The target, a DUF3846 domain-containing protein from Tissierellales: MGKIEERIRILKIEPQKVSYEKEINNDLEGIQGEVEGLFECIYLDEDCILVCNEEGKLNGMELNRRVGNDIIAGPFFIVGDSNDGEFISLTDEQVEQYKKEFSEIQEFTGEEPEAQAWMEFREFEF

The starting design, a minibinder of 64 residues: GPPLPRITYRKLERLKKFLKENGITIKELIKKLFSFKSEEDAEEYMEKFAKEYGLDLPFKFSFR

Modelled complex:
Amino acid sequence: MGKIEERIRILKIEPQKVSYEKEINNDLEGIQGEVEGLFECIYLDEDCILVCNEEGKLNGMELNRRVGNDIIAGPFFIVGDSNDGEFISLTDEQVEQYKKEFSEIQEFTGEEPEAQAWMEFREFEF
Amino acid sequence: GPPLPRITYRKLERLKKFLKENGITIKELIKKLFSFKSEEDAEEYMEKFAKEYGLDLPFKFSFR
């Protein structure tokens, strides 16, 4: 049994910027505002989620950071995941971990395979 | 590295509702997905999971 936090502490990562902490409203409008549209969730581990624009490359957003086998386009943030599947504040340890993980401001040519918009069609629509 | 499960929020909300109705938390499912050493094994698990519970294939996580 968990309580839903109305405001949550996230780690925000924007293209060309050092990551930073902020608090946001824990509702659809607050979350979509941070990534400038509809969003998808990428599970980084059992406890943390990366939230990004679900069509960042197709929307022409600036390439941001490598994550896994992908390059994420547009602003994104890291947030905690509760046992009940709700977004929760990051702990201090998690903030420190991901500030280190995303400390490098990366540069991209746009020619990288991982930068191509077709990467956003893995669940193909025809 | 381990597979990174990804899913749109709309599909995730549908999946969470279904899992709750069947006594399964999303955390349990995610934990299981991270237990695999290969993306192929995690994908196979999700295919069997979806078939066993009658889930539509669009509920599957994508992995990269």
């Amino acid at each position: 049994m968990g309580k839903i936090e109305e405001r949550i502490r996230i780690l925000k990562i924007e293209p060309q910027k050092v990551s930073y902490e902020k608090e946001i409203n824990n509702d659809l409008e607050g979350i979509q505002g941070e990534v400038e549209g509809l969003f998808e969730c990428i599970y980084l581990d059992e406890d943390c989620i990366l939230v990004c624009n679900e069509e960042g490359k197709l929307n022409g957003m600036e390439l941001n950071r490598r994550v896994g086998n992908d390059i994420i386009a547009g602003p994104f943030f890291i947030v905690g995941d509760s046992n009940d599947g709700e977004f929760i504040s990051l702990t201090d340890e998690q903030v420190e971990q991901y500030k280190k993980e995303f400390s490098e401001i990366q540069e991209f040519t746009g020619e990288e395979p991982e930068a191509q918009a077709w990467m956003e069609f893995r669940e193909f629509e025809f | 590295g381990p597979p990174l499960p990804r899913i749109t929020y709309r599909k995730l909300e549908r999946l969470k509702k279904f899992l709750k109705e069947n006594g399964i938390t999303i955390k349990e499912l995610i934990k299981k997905l991270f237990s695999f050493k290969s993306e192929e094994d995690a994908e196979e698990y999700m295919e069997k999971f979806a078939k066993e519970y009658g889930l539509d294939l669009p509920f599957k996580f994508s992995f990269r």

Let's look at the site. The target offers a strand running from F39 to D45, where hydrophobic side chains such as I42 and Y43 lie among acidic ones. More acids surround it, including E46, D47, E54 and D70.

The binder lays a short stretch alongside that strand, with its P5, I7 and Y9 making backbone hydrogen bonds to target Y43, C41 and F39. Its second helix rests against target Y43 through D47. The structures we'll see come from a prediction model, and every change in binding reflects how that model rates the interface, so nothing here is measured. Each variant is built on, and compared with, the best design so far, which I'll call the template. Substitutions always refer to the binder.

We begin with I7F, I26V and F63K, which come out behind in the prediction. Binder F7 keeps the backbone bond to target C41, and its ring adds packing on target Y43 and F126. V26 gains a backbone bond to target N83, while position 63 has no steady contact either way. But binder R10 loses its salt bridge to target E54, and binder F61 leaves target Y43. Those losses may outweigh the new packing.

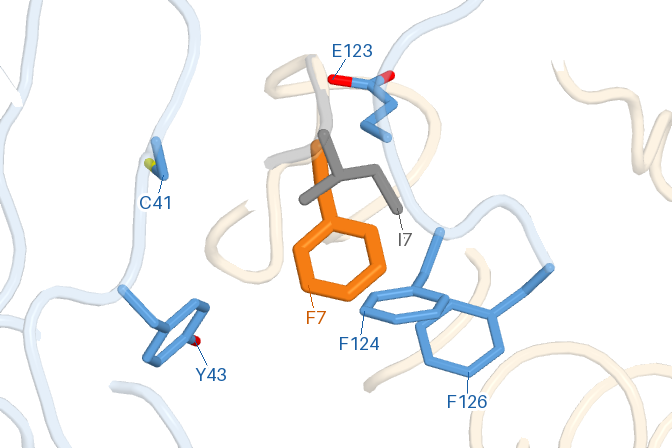
I7F near target C41, Y43 and F126, with the old side chain in gray, the new one in orange and target residues in blue. Dashes in these pictures mark polar contacts in a single prediction; only those that persist from model to model count as bonds in the text.

With R6L and T8K, predicted affinity falls sharply. Binder R6 formed salt bridges with target E40 and D70 and lay against target I42; leucine holds none of these. K8 does reach target E54 with a salt bridge, but the binder now sits in a different pose. A long, positive side chain that meets two acids at once may help fix its position.

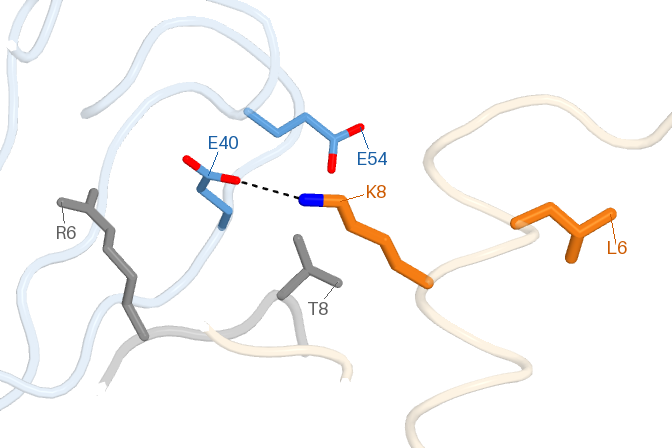
T8K and R6L with target E40 and E54, the old binder laid onto the new pose.

Next come K31R and K37E, and predicted affinity rises. In the second helix, binder K31 only leaned against target E46. Arginine keeps that contact and adds a salt bridge, perhaps because its broad guanidinium group meets the carboxylate more easily. Position 37 stays clear of the target, and binder F61 slips off target Y43. The salt bridge is the likeliest reason, though the substitutions are not tested apart. Both enter the template.

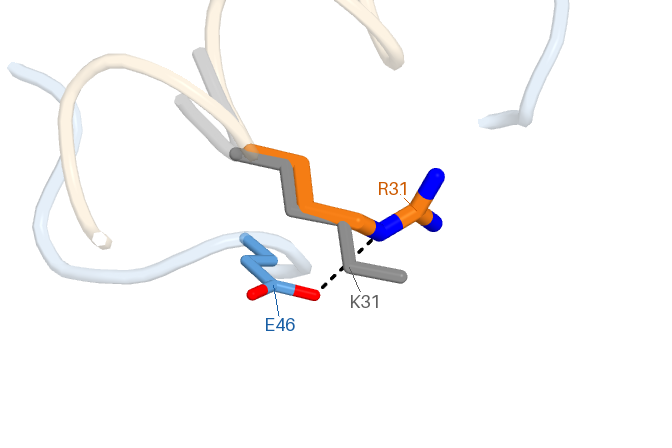
K31R beside target E46.

I26V, I30V and P58N together come out ahead in the prediction. Each valine is one carbon smaller than the isoleucine it replaces: V30 still rests on target Y43, and V26 only grazes it. Loop position 58 has no steady contact before or after. Elsewhere, binder T8 settles against target E54 and binder F61 returns to target Y43. The smaller side chains may let the binder seat better, but we can't credit any one substitution. All three are carried forward.

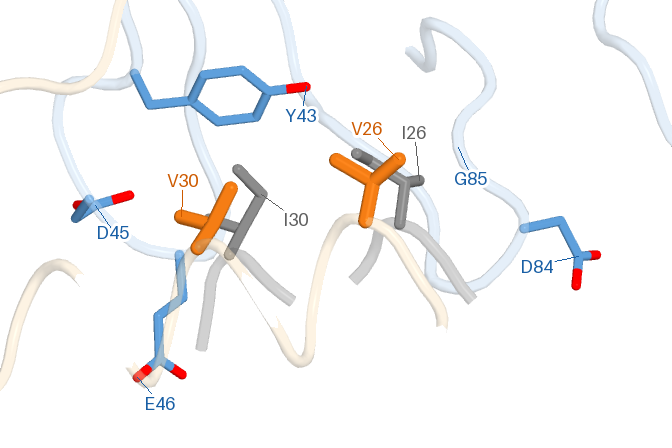
I30V and I26V near target Y43, D45, E46 and G85.

Y9F with E44A lands far behind in the prediction. At the start of the first helix, binder F9 packs on target L28 and F39 as the tyrosine did, but the backbone bond to target F39 is gone, the pose shifts and binder T8 leaves target E54. Position 44, in the third helix, has no steady target contact. That backbone bond doesn't use the tyrosine hydroxyl, so the contacts leave the cause unclear.

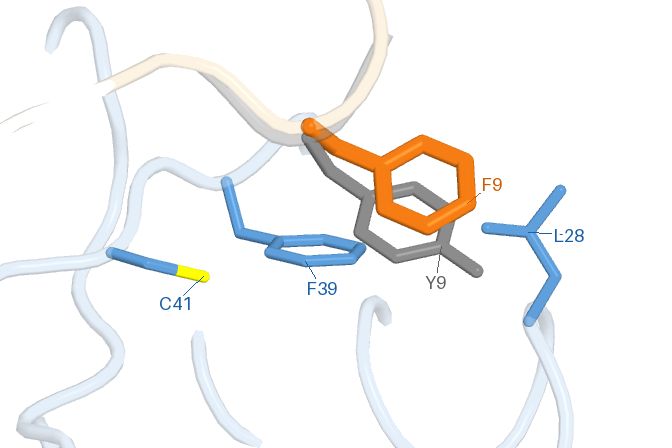
Y9F with target L28, F39 and C41.

For P5D and E39N, predicted affinity drops steeply, and the model cannot place the binder with confidence. Binder P5 both bonded to the backbone of target Y43 and packed against that residue, whereas binder E39 only brushed target N69. Aspartate gives up proline's rigid, nonpolar ring and brings negative charge to an acidic surface, which makes it the likelier cause.

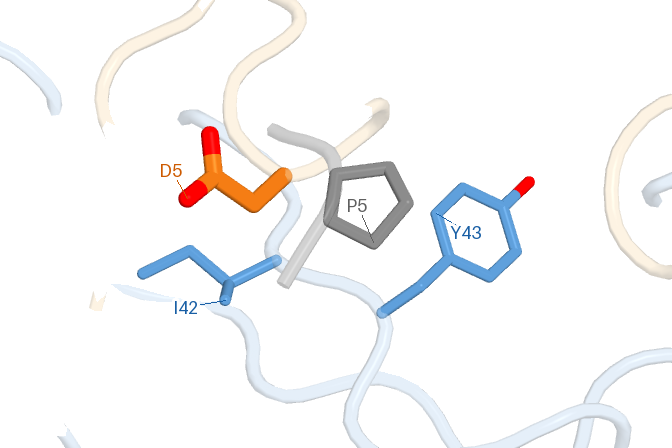
P5D beside target I42 and Y43.

Now take R10Y and F34Y, which come out behind in the prediction. Tyrosine at 10 cannot replace the salt bridge to target E54 and finds no other steady contact. Y34 gains a hydrogen bond to the backbone of target L44, but loses the packing that phenylalanine had on target Y43. Binder K27 also lets go of the backbone of target E46. The new bond seems poor compensation.

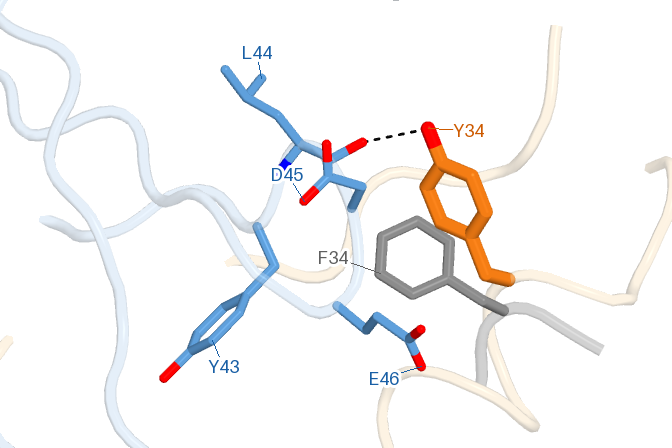
F34Y with target Y43, L44, D45 and E46.

Pair R6W with F34Y, and predicted affinity falls a long way. Tryptophan covers target E40 and I42 but has no charge for arginine's salt bridges, although binder R64 steps in at target E40. Y34 bonds to the target backbone from Y43 to D45, yet again stops packing on Y43, as does binder P5. Both replacements of R6 have now accompanied large predicted losses, suggesting that hydrophobic bulk can't stand in for its charge.

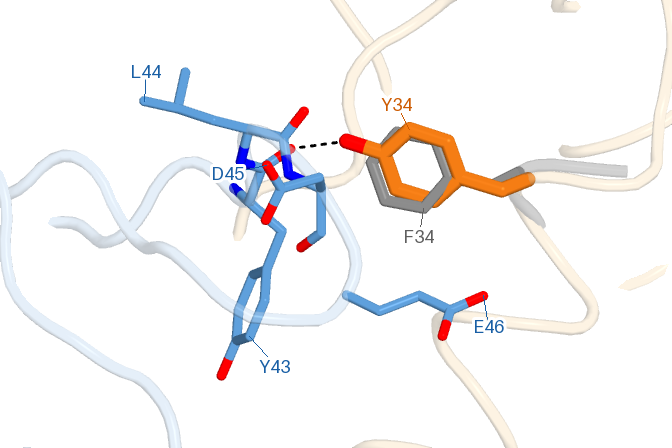
F34Y against target Y43 through E46.

Y9F, E13Q and E52K leave predicted affinity about where it was. Positions 13 and 52 have no steady target contact, and this time binder F9 keeps both the packing on target L28 and F39 and the backbone bond. So the hydroxyl appears dispensable, and the earlier fall may have come from E44A or from that particular pairing. The template stays as it is.

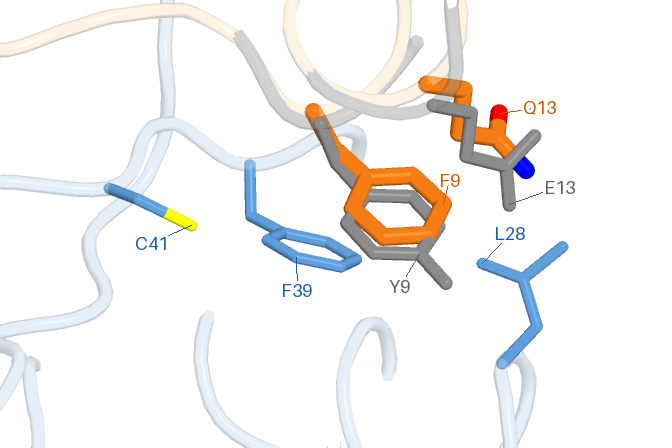
Y9F and E13Q, shown with target L28, F39 and C41.

V26H, K27Y and V30Y put the design far behind in the prediction. Binder K27 had a salt bridge to target D47 and hydrogen bonds to target N83 and the backbones of E46 and D81. Tyrosine trades all of that for packing on target D45 and E46. H26 and Y30 both press on target Y43, the pose shifts, and binder F34 loses its hold there. Crowding and the lost charge could both contribute.

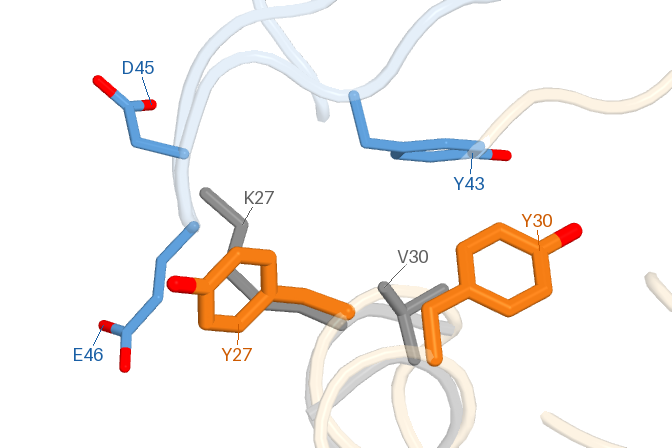
K27Y and V30Y near target Y43, D45 and E46, the old binder laid onto the new pose.

With L4A, P5I and R31M, predicted affinity falls heavily and no reliable pose emerges. Alanine shortens the side chain that lay on target I42, isoleucine replaces the proline at target Y43, and methionine cannot form a salt bridge with target E46. Three contact positions change at once, so we can't apportion the loss.

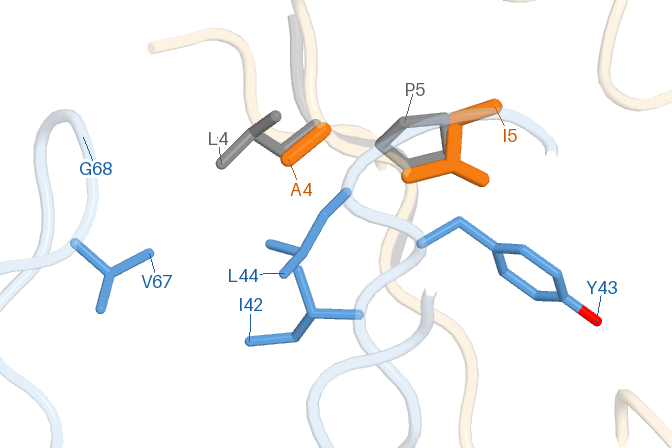
P5I and L4A near target I42, Y43, L44 and V67.

The combination of I7Y, Y9Q and K11Q comes out well behind in the prediction. Binder Y7 keeps its backbone bond and adds packing on target Y43. Q9 stays on target F39 and gains a hydrogen bond to target Q32, but no longer reaches target L28. Position 11 makes no steady contact. The pose shifts and, as in the I7F variant, binder R10 loses target E54. A ring at 7 may push the neighboring residues out of place.

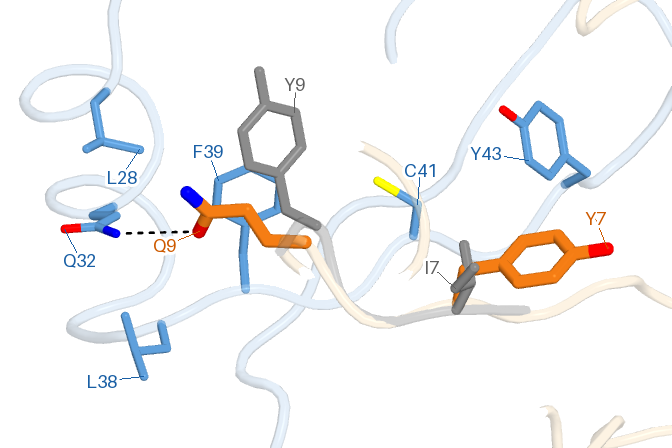
Y9Q and I7Y with target L28, Q32, F39, C41 and Y43.

Predicted affinity also drops sharply for L4Y, I7Y and S62R, where the binder's placement becomes uncertain. Position 62 had no steady target contact. The tyrosines replace the leucine on target I42 and the isoleucine paired with target C41, and may be too bulky for a stretch that lies so close to the target strand.

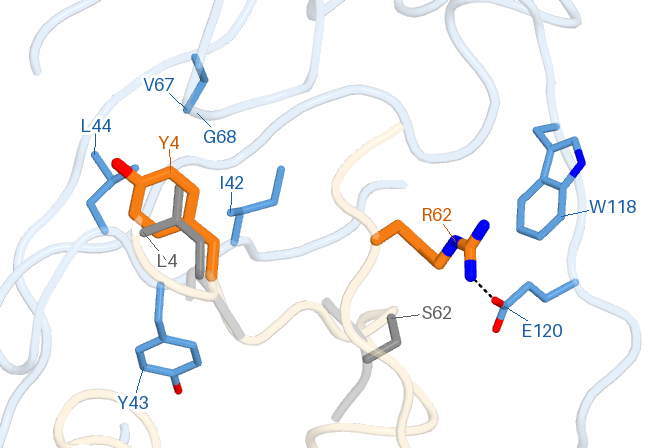
L4Y and S62R, shown with target I42, L44, V67, W118 and E120.

L4A with Y9T falls far behind in the prediction, again without a dependable pose. Both side chains shrink, at opposite ends of the paired stretch. Alanine offers target I42 little surface, and threonine is probably too short to span target L28 and F39 as the ring did.

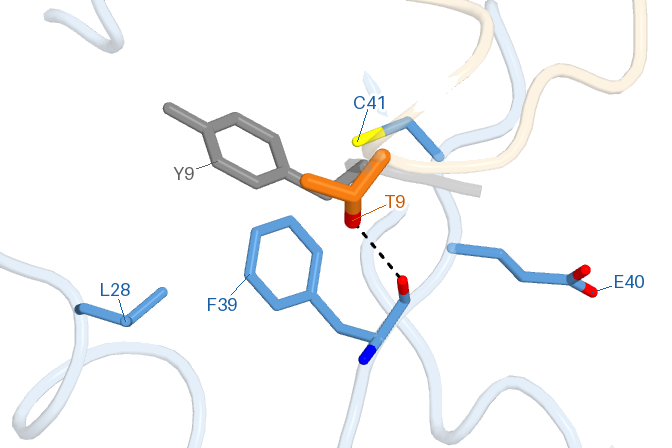
Y9T near target L28, F39, E40 and C41.

When we make L4R, K27E and R64F, predicted affinity falls substantially. Binder R4 merely skims target I42, where leucine packed. E27 reverses the charge beside target D47, losing the salt bridge and all of lysine's hydrogen bonds. At the tail, F64 gains packing on target I42 and D70, where arginine had only glancing contacts, but that seems too little to offset the other changes.

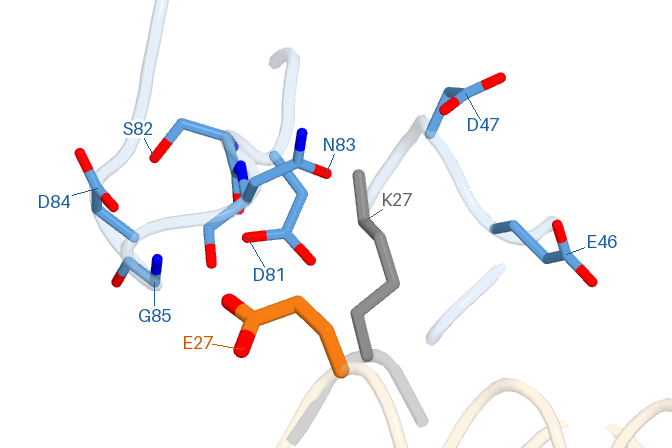
K27E among target E46, D47, D81 and N83.

L4E and I7P bring a large fall in predicted affinity, and the model settles on no convincing pose. Glutamate puts a charge where leucine met the hydrophobic target I42. Proline has no backbone NH to donate, so it would be expected to disrupt the pairing that binder I7 made with target C41.

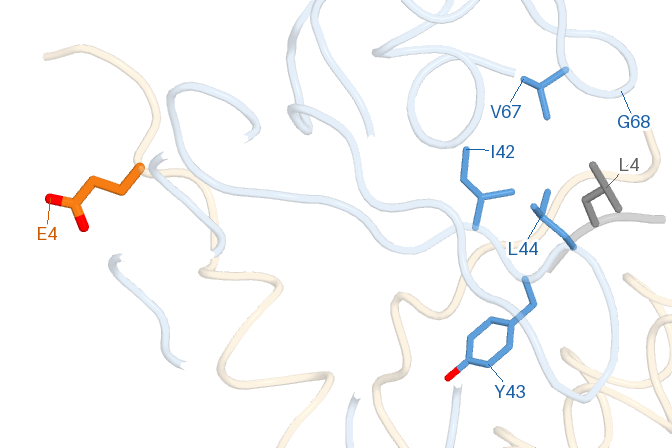
L4E near target I42, Y43 and L44, the variant laid onto the earlier design's pose.

V26I and R64K come out level with the template in the prediction. Isoleucine at 26, like valine, only grazes target Y43. Lysine at 64 gives up faint contacts with target D70, M119 and E120. Both positions appear to tolerate these conservative swaps, which hints that valine at 26 was not essential to the earlier gain. Neither substitution is kept.

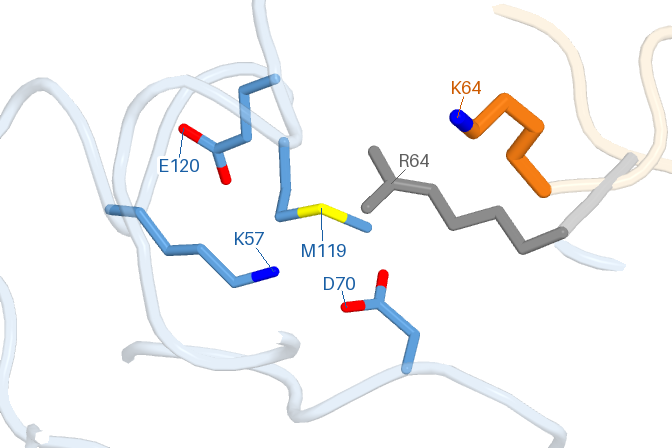
R64K near target D70, M119 and E120.

The best design, then, carries I26V, I30V, K31R, K37E and P58N. It comes out ahead of the start in the prediction, with a confidently modelled interface.

Here is its sequence: GPPLPRITYRKLERLKKFLKENGITVKELVRKLFSFESEEDAEEYMEKFAKEYGLDLNFKFSFR

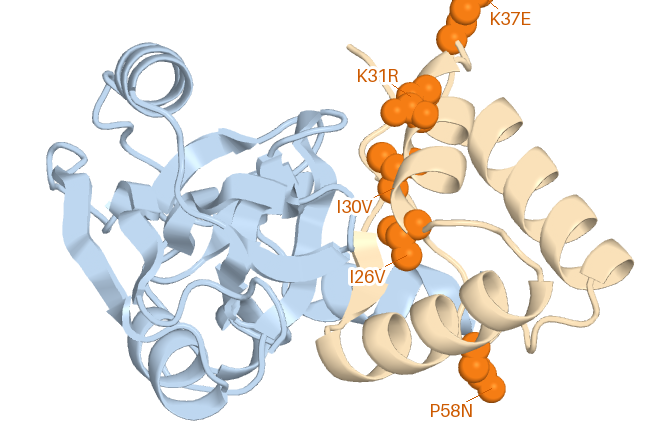
The final complex, with the target in pale blue, the binder in pale orange and the side chains that differ from the start as orange spheres.

So what does this target want? Since substitutions always came in groups, the answer is an inference. The predictions favor a binder that pairs its backbone with the target strand through positions 5, 7 and 9. Along that stretch they favor leucine at 4 on target I42, proline at 5 on target Y43, isoleucine at 7, and an aromatic ring at 9 across target L28 and F39. Around target Y43, they favor a small hydrophobic residue at binder position 30 and phenylalanine at 34.

They also favor positive charges facing the target's acids: binder R6 at E40 and D70, R10 at E54, K27 at D47 and R31 at E46. What they suggest avoiding is the loss of those charges, acids at binder positions 4, 5 or 27, proline at 7, and extra rings crowded around target Y43, even when those rings make new contacts.